Nanobody substitutions against a TraR/DksA family regulator

Our target was a putative bacterial transcriptional regulator of the TraR/DksA family.

Target sequence: MTKEQRQKIKEKIIQDLDAMQKEIDELQDKIKPIAPDCSLGRLTRQEMMQEQQVNEHALHEAQIRVNKLKYAIQKIGKDGYGICAECEEEIIFGRLMLLPESTHCVACISQLNR

Starting nanobody, numbered sequentially: EVQLVESGGGLVQPGGSLTLSCAASGFTSKKSAMAWYRQAPGKKRELVAGIDSSGSTNYDDSVKGRFTISRDNAKNSVYLQMNSLRAEDTAVYYCARLPPYPGSGEIDVWGQGTLVTVSS

In silico complex, binder last:
């Protein structure tokens, strides 16, 4: 992988981290504790609790991706970044530009998920 | 059932245009990184274009300026607009969702492929 390619992927990771942080901030605002409210019906509170659970799951998934991206940015300048963990072939540049946290090439991810 | 179904392939003359469609079912495509791949006879399957969950796009150098990937969230679909087609664009085109690693919570999905033939 060329020096220019590494720089482009690094810039992509930084962009994705910024986008994910904005998503996390929005989700955190949505999942703040729902105060008891005697003015709302029981069904309305139940609907709010269900929405909070969905947002909490989305927040968890977003935090996982942020951790994967942080790990990728630590590795981008080192040997071994962009090498498939299964077959040890290089992961194509276009895949890393789309999903820089990728650890498996197209062929292996398809085979392992079969 | 999770499926991707491609359509829009066919025979076209050099310089012509085609729009490929990829309809997703069983999952919401807007939250996934989606890509178009192609495979010409006797060649390896190659990435053509991708669009991530934020809407950012990436293209192979051989198609930049001629192809455009897009997403229609209302139709749960991804498109590939192909302009200025050339003989070397002849291939079976596949739509795919491919997770970055095993255990990411999503399985890989490939469409069946749609044939594009560019020939006079």
């Amino acid at each position: 992988m060329t020096k220019e390619q590494r720089q482009k992927i690094k810039e992509k990771i930084i962009q994705d981290l910024d986008a994910m942080q904005k998503e996390i901030d929005e989700l955190q605002d949505k999942i703040k504790p729902i105060a008891p409210d005697c003015s709302l019906g029981r069904l309305t509170r139940q609907e709010m609790m269900q929405e909070q659970q969905v947002n909490e799951h989305a927040l968890h998934e977003a935090q996982i991706r942020v951790n994967k991206l942080k790990y990728a940015i630590q590795k981008i300048g080192k040997d071994g970044y962009g090498i498939c963990a299964e077959c040890e072939e290089e992961i194509i540049f276009g895949r890393l530009m789309l999903l820089p946290e990728s650890t498996h090439c197209v062929a292996c991810i398809s085979q392992l998920n079969r | 059932e999770v499926q991707l179904v491609e359509s829009g392939g066919g025979l076209v003359q050099p310089g012509g245009s085609l729009t490929l469609s990829c309809a997703a079912s069983g999952f919401t495509s807007k939250k996934s990184a989606m890509a178009w791949y192609r495979q010409a006879p006797g060649k390896k399957r190659e990435l053509v274009a991708g669009i991530d969950s934020s809407g950012s796009t990436n293209y192979d150098d051989s198609v930049k300026g001629r192809f455009t990937i897009s997403r229609d969230n209302a139709k749960n679909s991804v498109y590939l607009q192909m302009n200025s087609l050339r003989a070397e664009d002849t291939a079976v085109y596949y739509c795919a969702r491919l997770p970055p690693y095993p255990g990411s919570g999503e399985i890989d999905v490939w469409g069946q492929g749609t044939l594009v033939t560019v020939s006079s």

All structures and binding effects here were predicted by computer, not measured.

1. We begin with Y101H, in the binder's CDR3 loop, where the tyrosine rested against target Lys68. The mutant scored far below its parent, the starting design. The model could not place it reliably; perhaps the smaller, more polar histidine covered the lysine's hydrocarbon stem poorly.

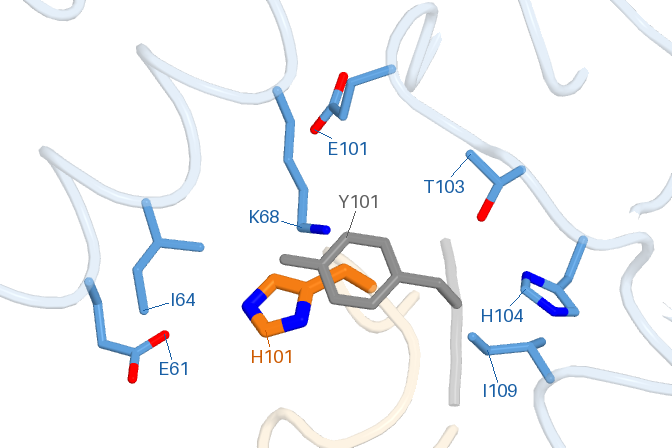
Y101H near target Glu61, Ile64 and Lys68, with the old side chain gray, the new one orange and target residues blue. Throughout, dashed lines are the polar contacts of just the one model drawn; some don't hold up in repeat predictions, and the text doesn't count them.

2. This mutant paired Y101H with L98W, also in CDR3, where the leucine touched target Val106. The predicted loss was large. No dependable structure emerged, so we can say only that tryptophan did not rescue the histidine.

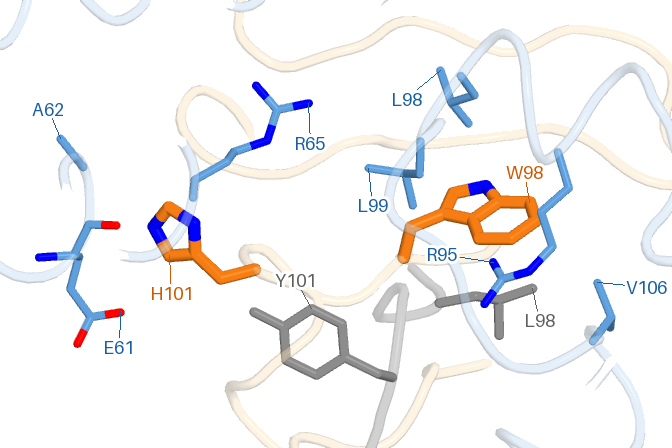
Y101H and L98W laid onto the parent's pose, near target Glu61, Arg95 and Val106.

3. Now take L98W alone, enlarging the side chain beside target Val106. Predicted affinity fell sharply. The pose was uncertain, but the bulky indole may have been hard to accommodate in this parent.

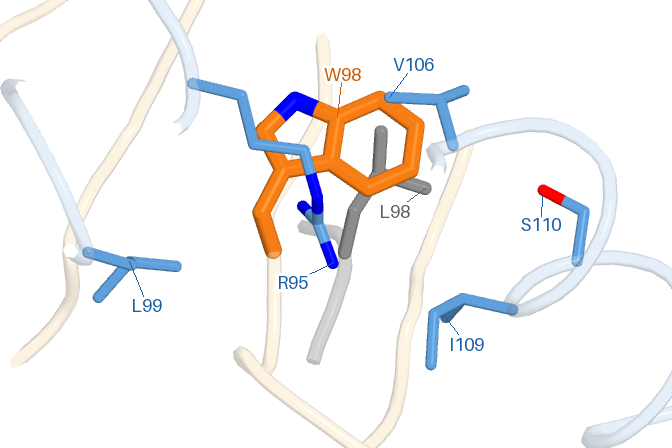
L98W beside target Arg95, Leu99 and Val106.

4. In CDR2, G50M gave a long side chain to a glycine that only grazed target Leu98. By the model, this mutant was far less likely to bind. It had no trustworthy pose, possibly because there was too little room for methionine.

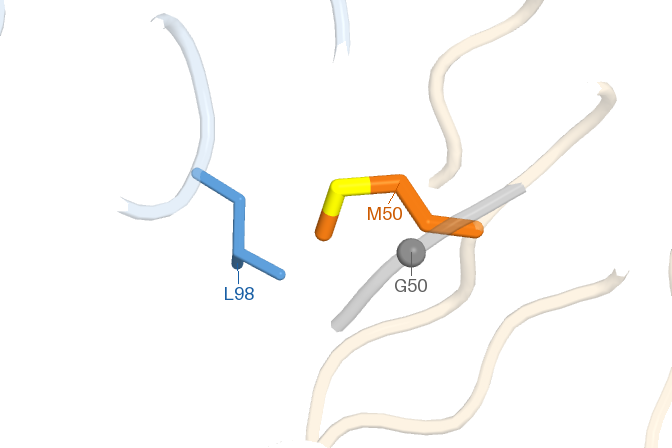
G50M next to target Leu98.

5. D52I replaced a CDR2 aspartate that formed a salt bridge with target Lys12 while lying near the like-charged Asp16. A large predicted loss followed, and no reliable placement. Isoleucine would remove both attraction and repulsion, so the salt bridge plausibly mattered more.

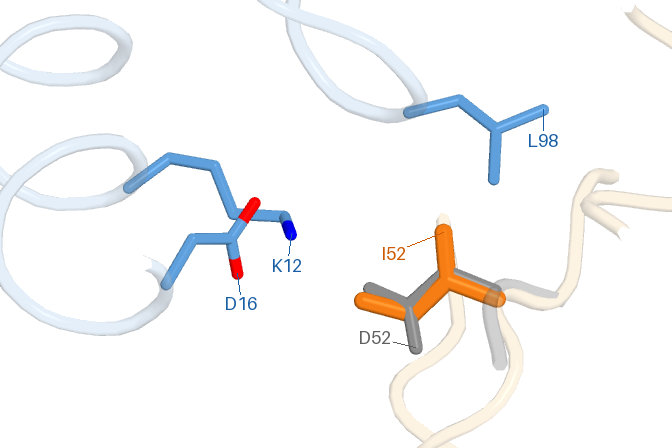
D52I laid onto the parent's pose, with target Lys12, Asp16 and Leu98.

6. N58Y changed a CDR2 asparagine that leaned on target Met97. Predicted affinity increased greatly, and this mutant became the parent. Tyr58 lay across target Phe93, Gly94, Met97 and Leu98, a largely nonpolar helical patch that probably suited a broad ring better than a small amide. Elsewhere, binder Pro100 gained a backbone hydrogen bond to target Arg95, while binder Ala33 and Tyr37 lost touch with target Leu98 and Val106, respectively.

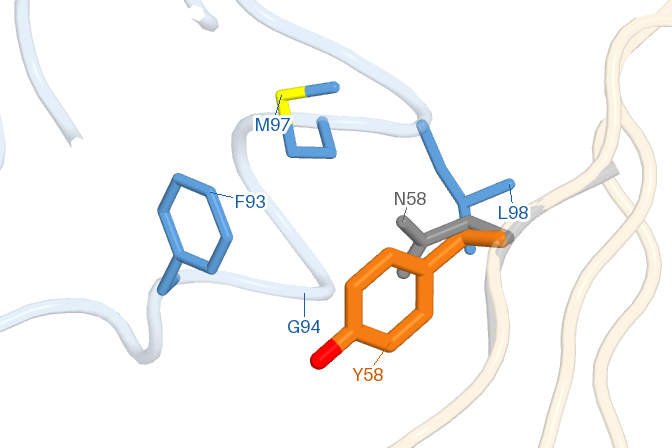
N58Y with target Phe93, Gly94, Met97 and Leu98.

7. Next, A33V in CDR1 was combined with L98W. The alanine touched target Leu99, and the leucine target Val106. This mutant scored above the parent and replaced it. Val33 reached both Leu98 and Leu99 of the target, and Trp98 spread over target Arg95, Leu98 and Val106. Binder Tyr101 and Gly103 gained backbone hydrogen bonds to target Asn113, although binder Pro100 lost some packing. Fuller hydrophobic coverage may explain the gain, but neither substitution can take sole credit. Since L98W had been costly alone, it apparently depended on Val33, Tyr58 or both.

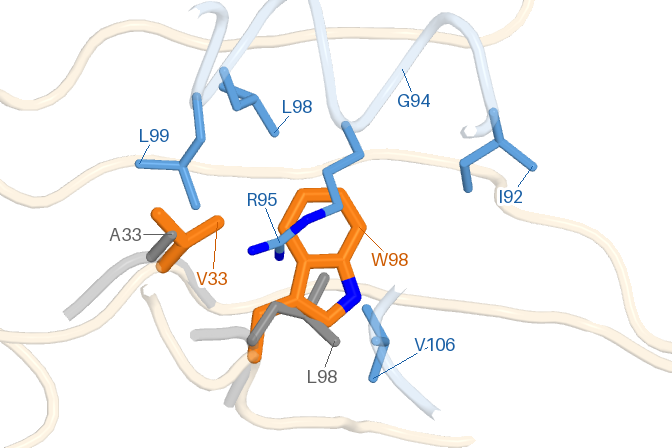
A33V and L98W with target Arg95, Leu98, Leu99 and Val106.

8. G50L came with S104G in CDR3. The glycine skimmed target Leu98, and the serine hydrogen-bonded to target Asn113. The result was a large predicted loss. The nanobody adopted a different pose, with Leu50 against target Tyr71 and a backbone hydrogen bond between Gly104 and target Lys68. Crowding at position 50 may have displaced it, though losing the serine could also have contributed.

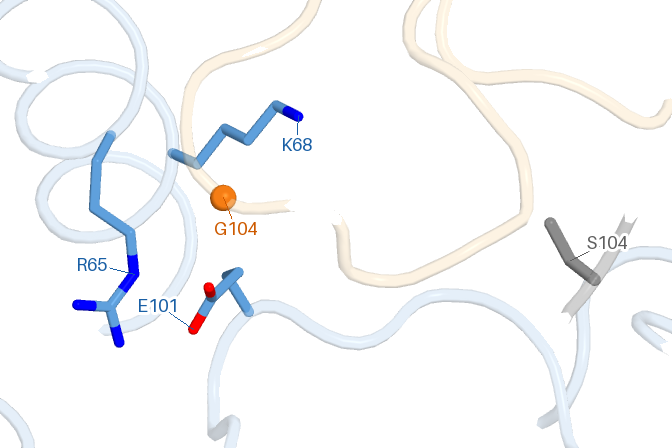
S104G near target Arg65, Lys68 and Glu101, with the parent laid onto the new pose.

9. G50M and S104T altered those same neighbours of target Leu98 and Asn113. The mutant scored far below the parent and could not be positioned with confidence. Threonine kept a hydroxyl, and G50M had already been damaging alone, making bulk at position 50 the likelier cause.

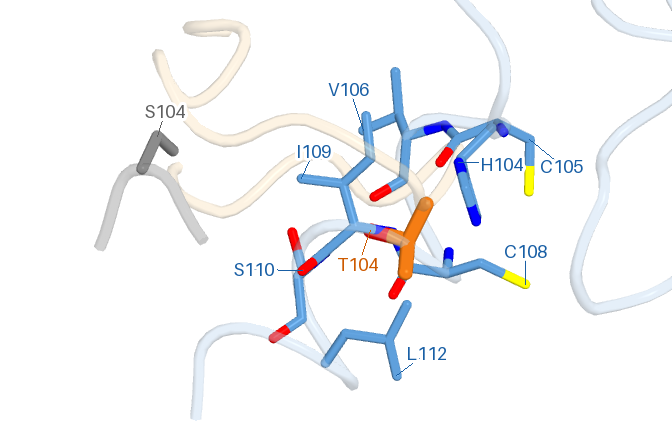
S104T laid onto the parent's pose, near target His104, Ile109 and Leu112.

10. Consider Y101L with G103Y. In this parent, Tyr101 hydrogen-bonded to target Glu61 and lay against Ile64 and Lys68, and both binder positions had backbone hydrogen bonds to target Asn113. Predicted affinity dropped steeply, leaving no credible pose. Leucine lacked the ring and hydroxyl, while replacing glycine may have strained the loop.

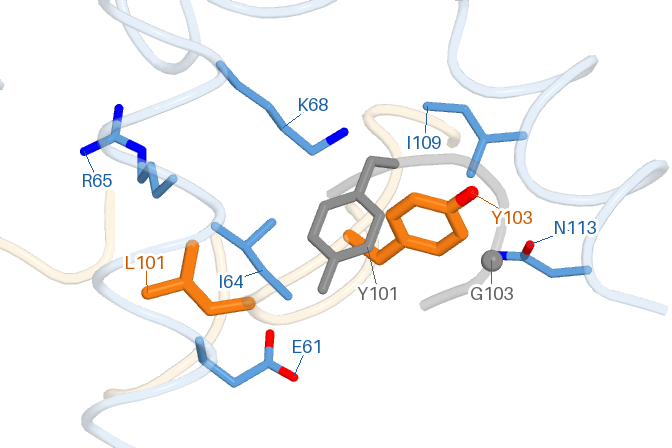
Y101L and G103Y laid onto the parent's pose, near target Glu61, Ile64, Lys68 and Asn113.

11. G105S changed a CDR3 glycine that brushed target Asn113. The model judged it less likely to bind. Serine made no closer contact, and the backbone hydrogen bond between binder Pro100 and target Arg95 disappeared. Glycine's flexibility may have helped the loop settle.

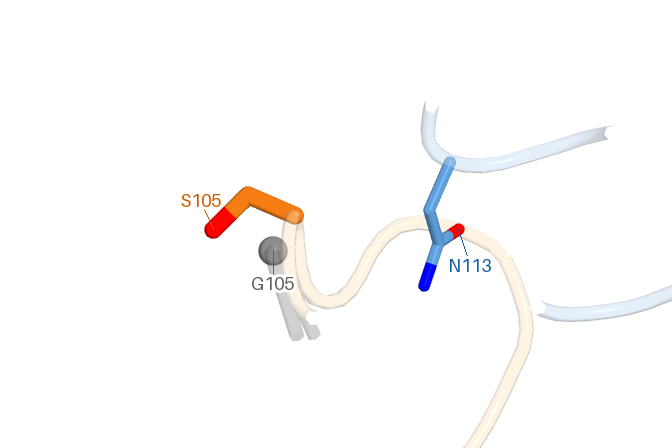
G105S beside target Asn113.

12. S56V and P102Q were made together. The CDR2 serine hardly reached target Lys12 and Leu98, while the CDR3 proline nestled against target His104, Ile109 and Leu112. Predicted affinity decreased. Val56 made firmer contact with Lys12, but Gln102 missed His104, and binder Pro100 again lost its bond to target Arg95. Giving up proline's rigid ring may have outweighed any benefit from valine.

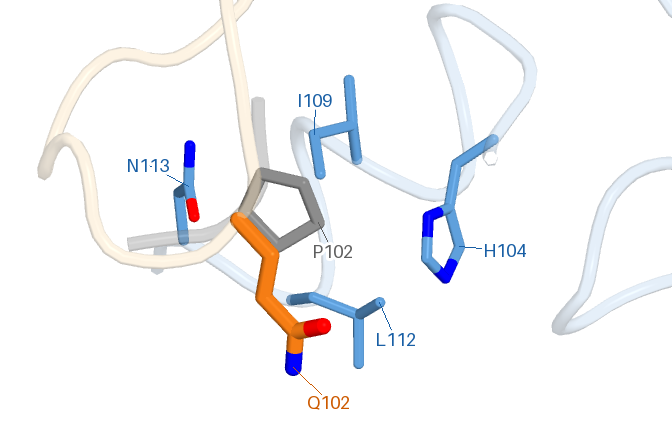
P102Q with target His104, Ile109, Leu112 and Asn113.

13. I107M exchanged a CDR3 isoleucine lying against target Ser110, Asn113 and Arg114. Predicted affinity was essentially unchanged, and the parent was kept. Methionine still met Ser110 and Arg114, though not Asn113, suggesting that a similarly sized nonpolar side chain could serve here.

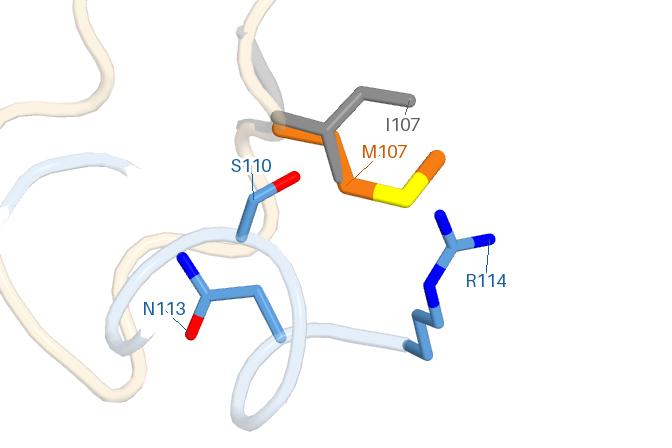
I107M with target Ser110, Asn113 and Arg114.

14. Y58E and G105Q replaced the tyrosine covering target Phe93, Gly94, Met97 and Leu98, and the glycine near target Asn113. This brought a large predicted loss, with the pose unresolved. A carboxylate would suit that nonpolar patch poorly, but replacing Gly105 had been costly before, so both may have contributed.

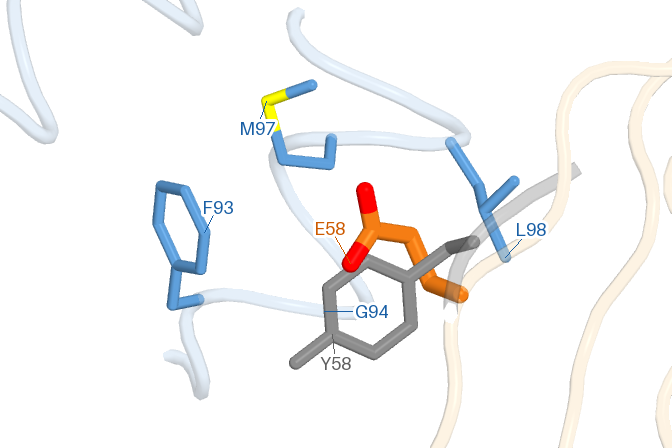
Y58E with target Phe93, Gly94, Met97 and Leu98.

15. Y101V was paired with E106F in CDR3. The tyrosine engaged target Glu61, Ile64 and Lys68, and both positions had backbone hydrogen bonds to target Asn113. By the model, binding became far less likely. Those backbone bonds survived, but Val101 lost the tyrosine's other contacts and Phe106 added none. Binder Pro99 and Pro100 also lost their bonds to target Arg95, and Pro102 its contact with target Leu112, suggesting that the loop had loosened.

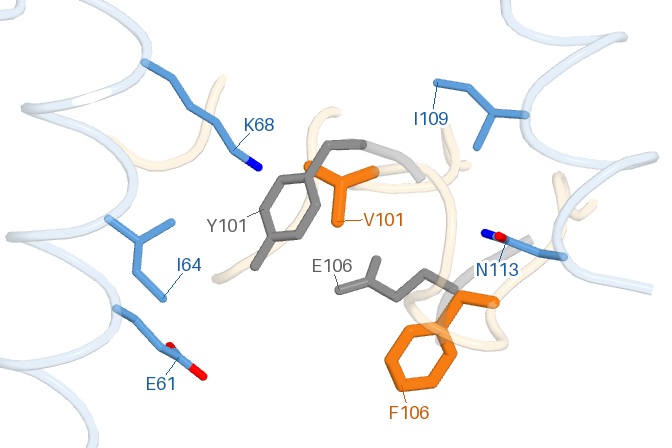
Y101V and E106F with target Glu61, Ile64, Lys68 and Asn113.

16. Y101W and I107P changed that same tyrosine and the isoleucine beside target Ser110, Asn113 and Arg114. The mutant scored far below the parent, and its placement was uncertain. Tryptophan may have fitted the tyrosine's site badly, or proline may have distorted the backbone.

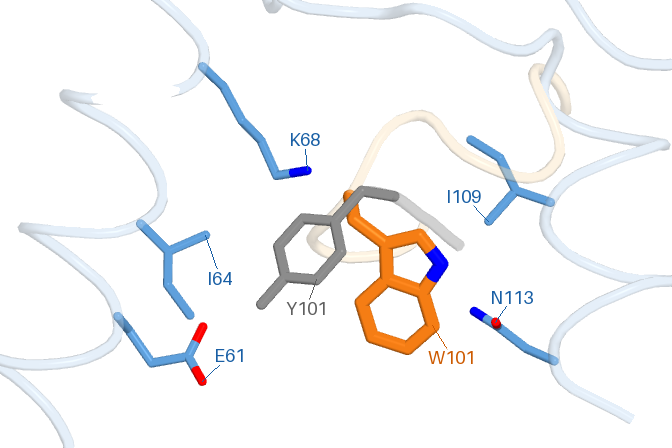
Y101W laid onto the parent's pose, near target Glu61, Ile64 and Lys68.

The highest-ranked design was mutant 7, which carried A33V, N58Y and L98W and scored far above the start.

Its sequence: EVQLVESGGGLVQPGGSLTLSCAASGFTSKKSVMAWYRQAPGKKRELVAGIDSSGSTYYDDSVKGRFTISRDNAKNSVYLQMNSLRAEDTAVYYCARWPPYPGSGEIDVWGQGTLVTVSS

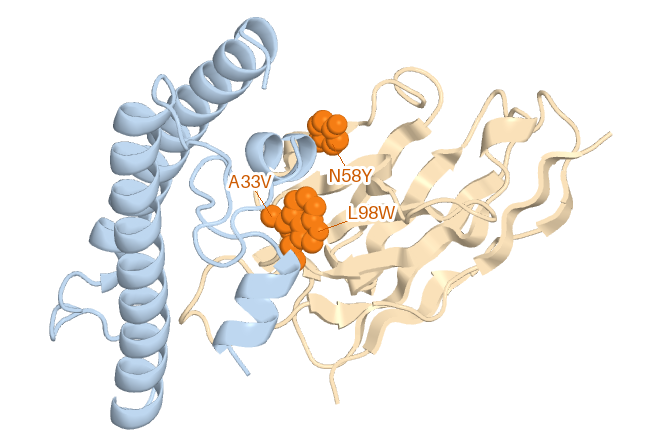
The final complex, with the target pale blue, the binder pale orange and side chains that differ from the start as orange spheres.

So what did this target want? The predictions favored broad hydrophobic coverage of its surface from Ile92 to Leu99 and at Val106. The binder supplied this through an aromatic Tyr58, the pairing of Val33 with Trp98, and framework Leu47, which was never varied. They also favored an acidic Asp52 opposite target Lys12, and Tyr101, whose ring and hydroxyl suited target Ile64, Lys68 and Glu61. In the rest of CDR3, the preferred design kept Pro102 against target His104, Ile109 and Leu112, along with hydrogen bonds to target Arg95, Ser110 and Asn113. Binder position 107 accepted isoleucine or methionine.

The predictions argued against bulk at binder position 50, serine in place of Gly105, and Trp98 without its accompanying substitutions. Every mutant lacking Tyr101 showed a large predicted loss, though only histidine was tried alone. Charge at binder position 58 and changes at 102 to 104 also looked unfavorable, but that evidence came only from paired substitutions.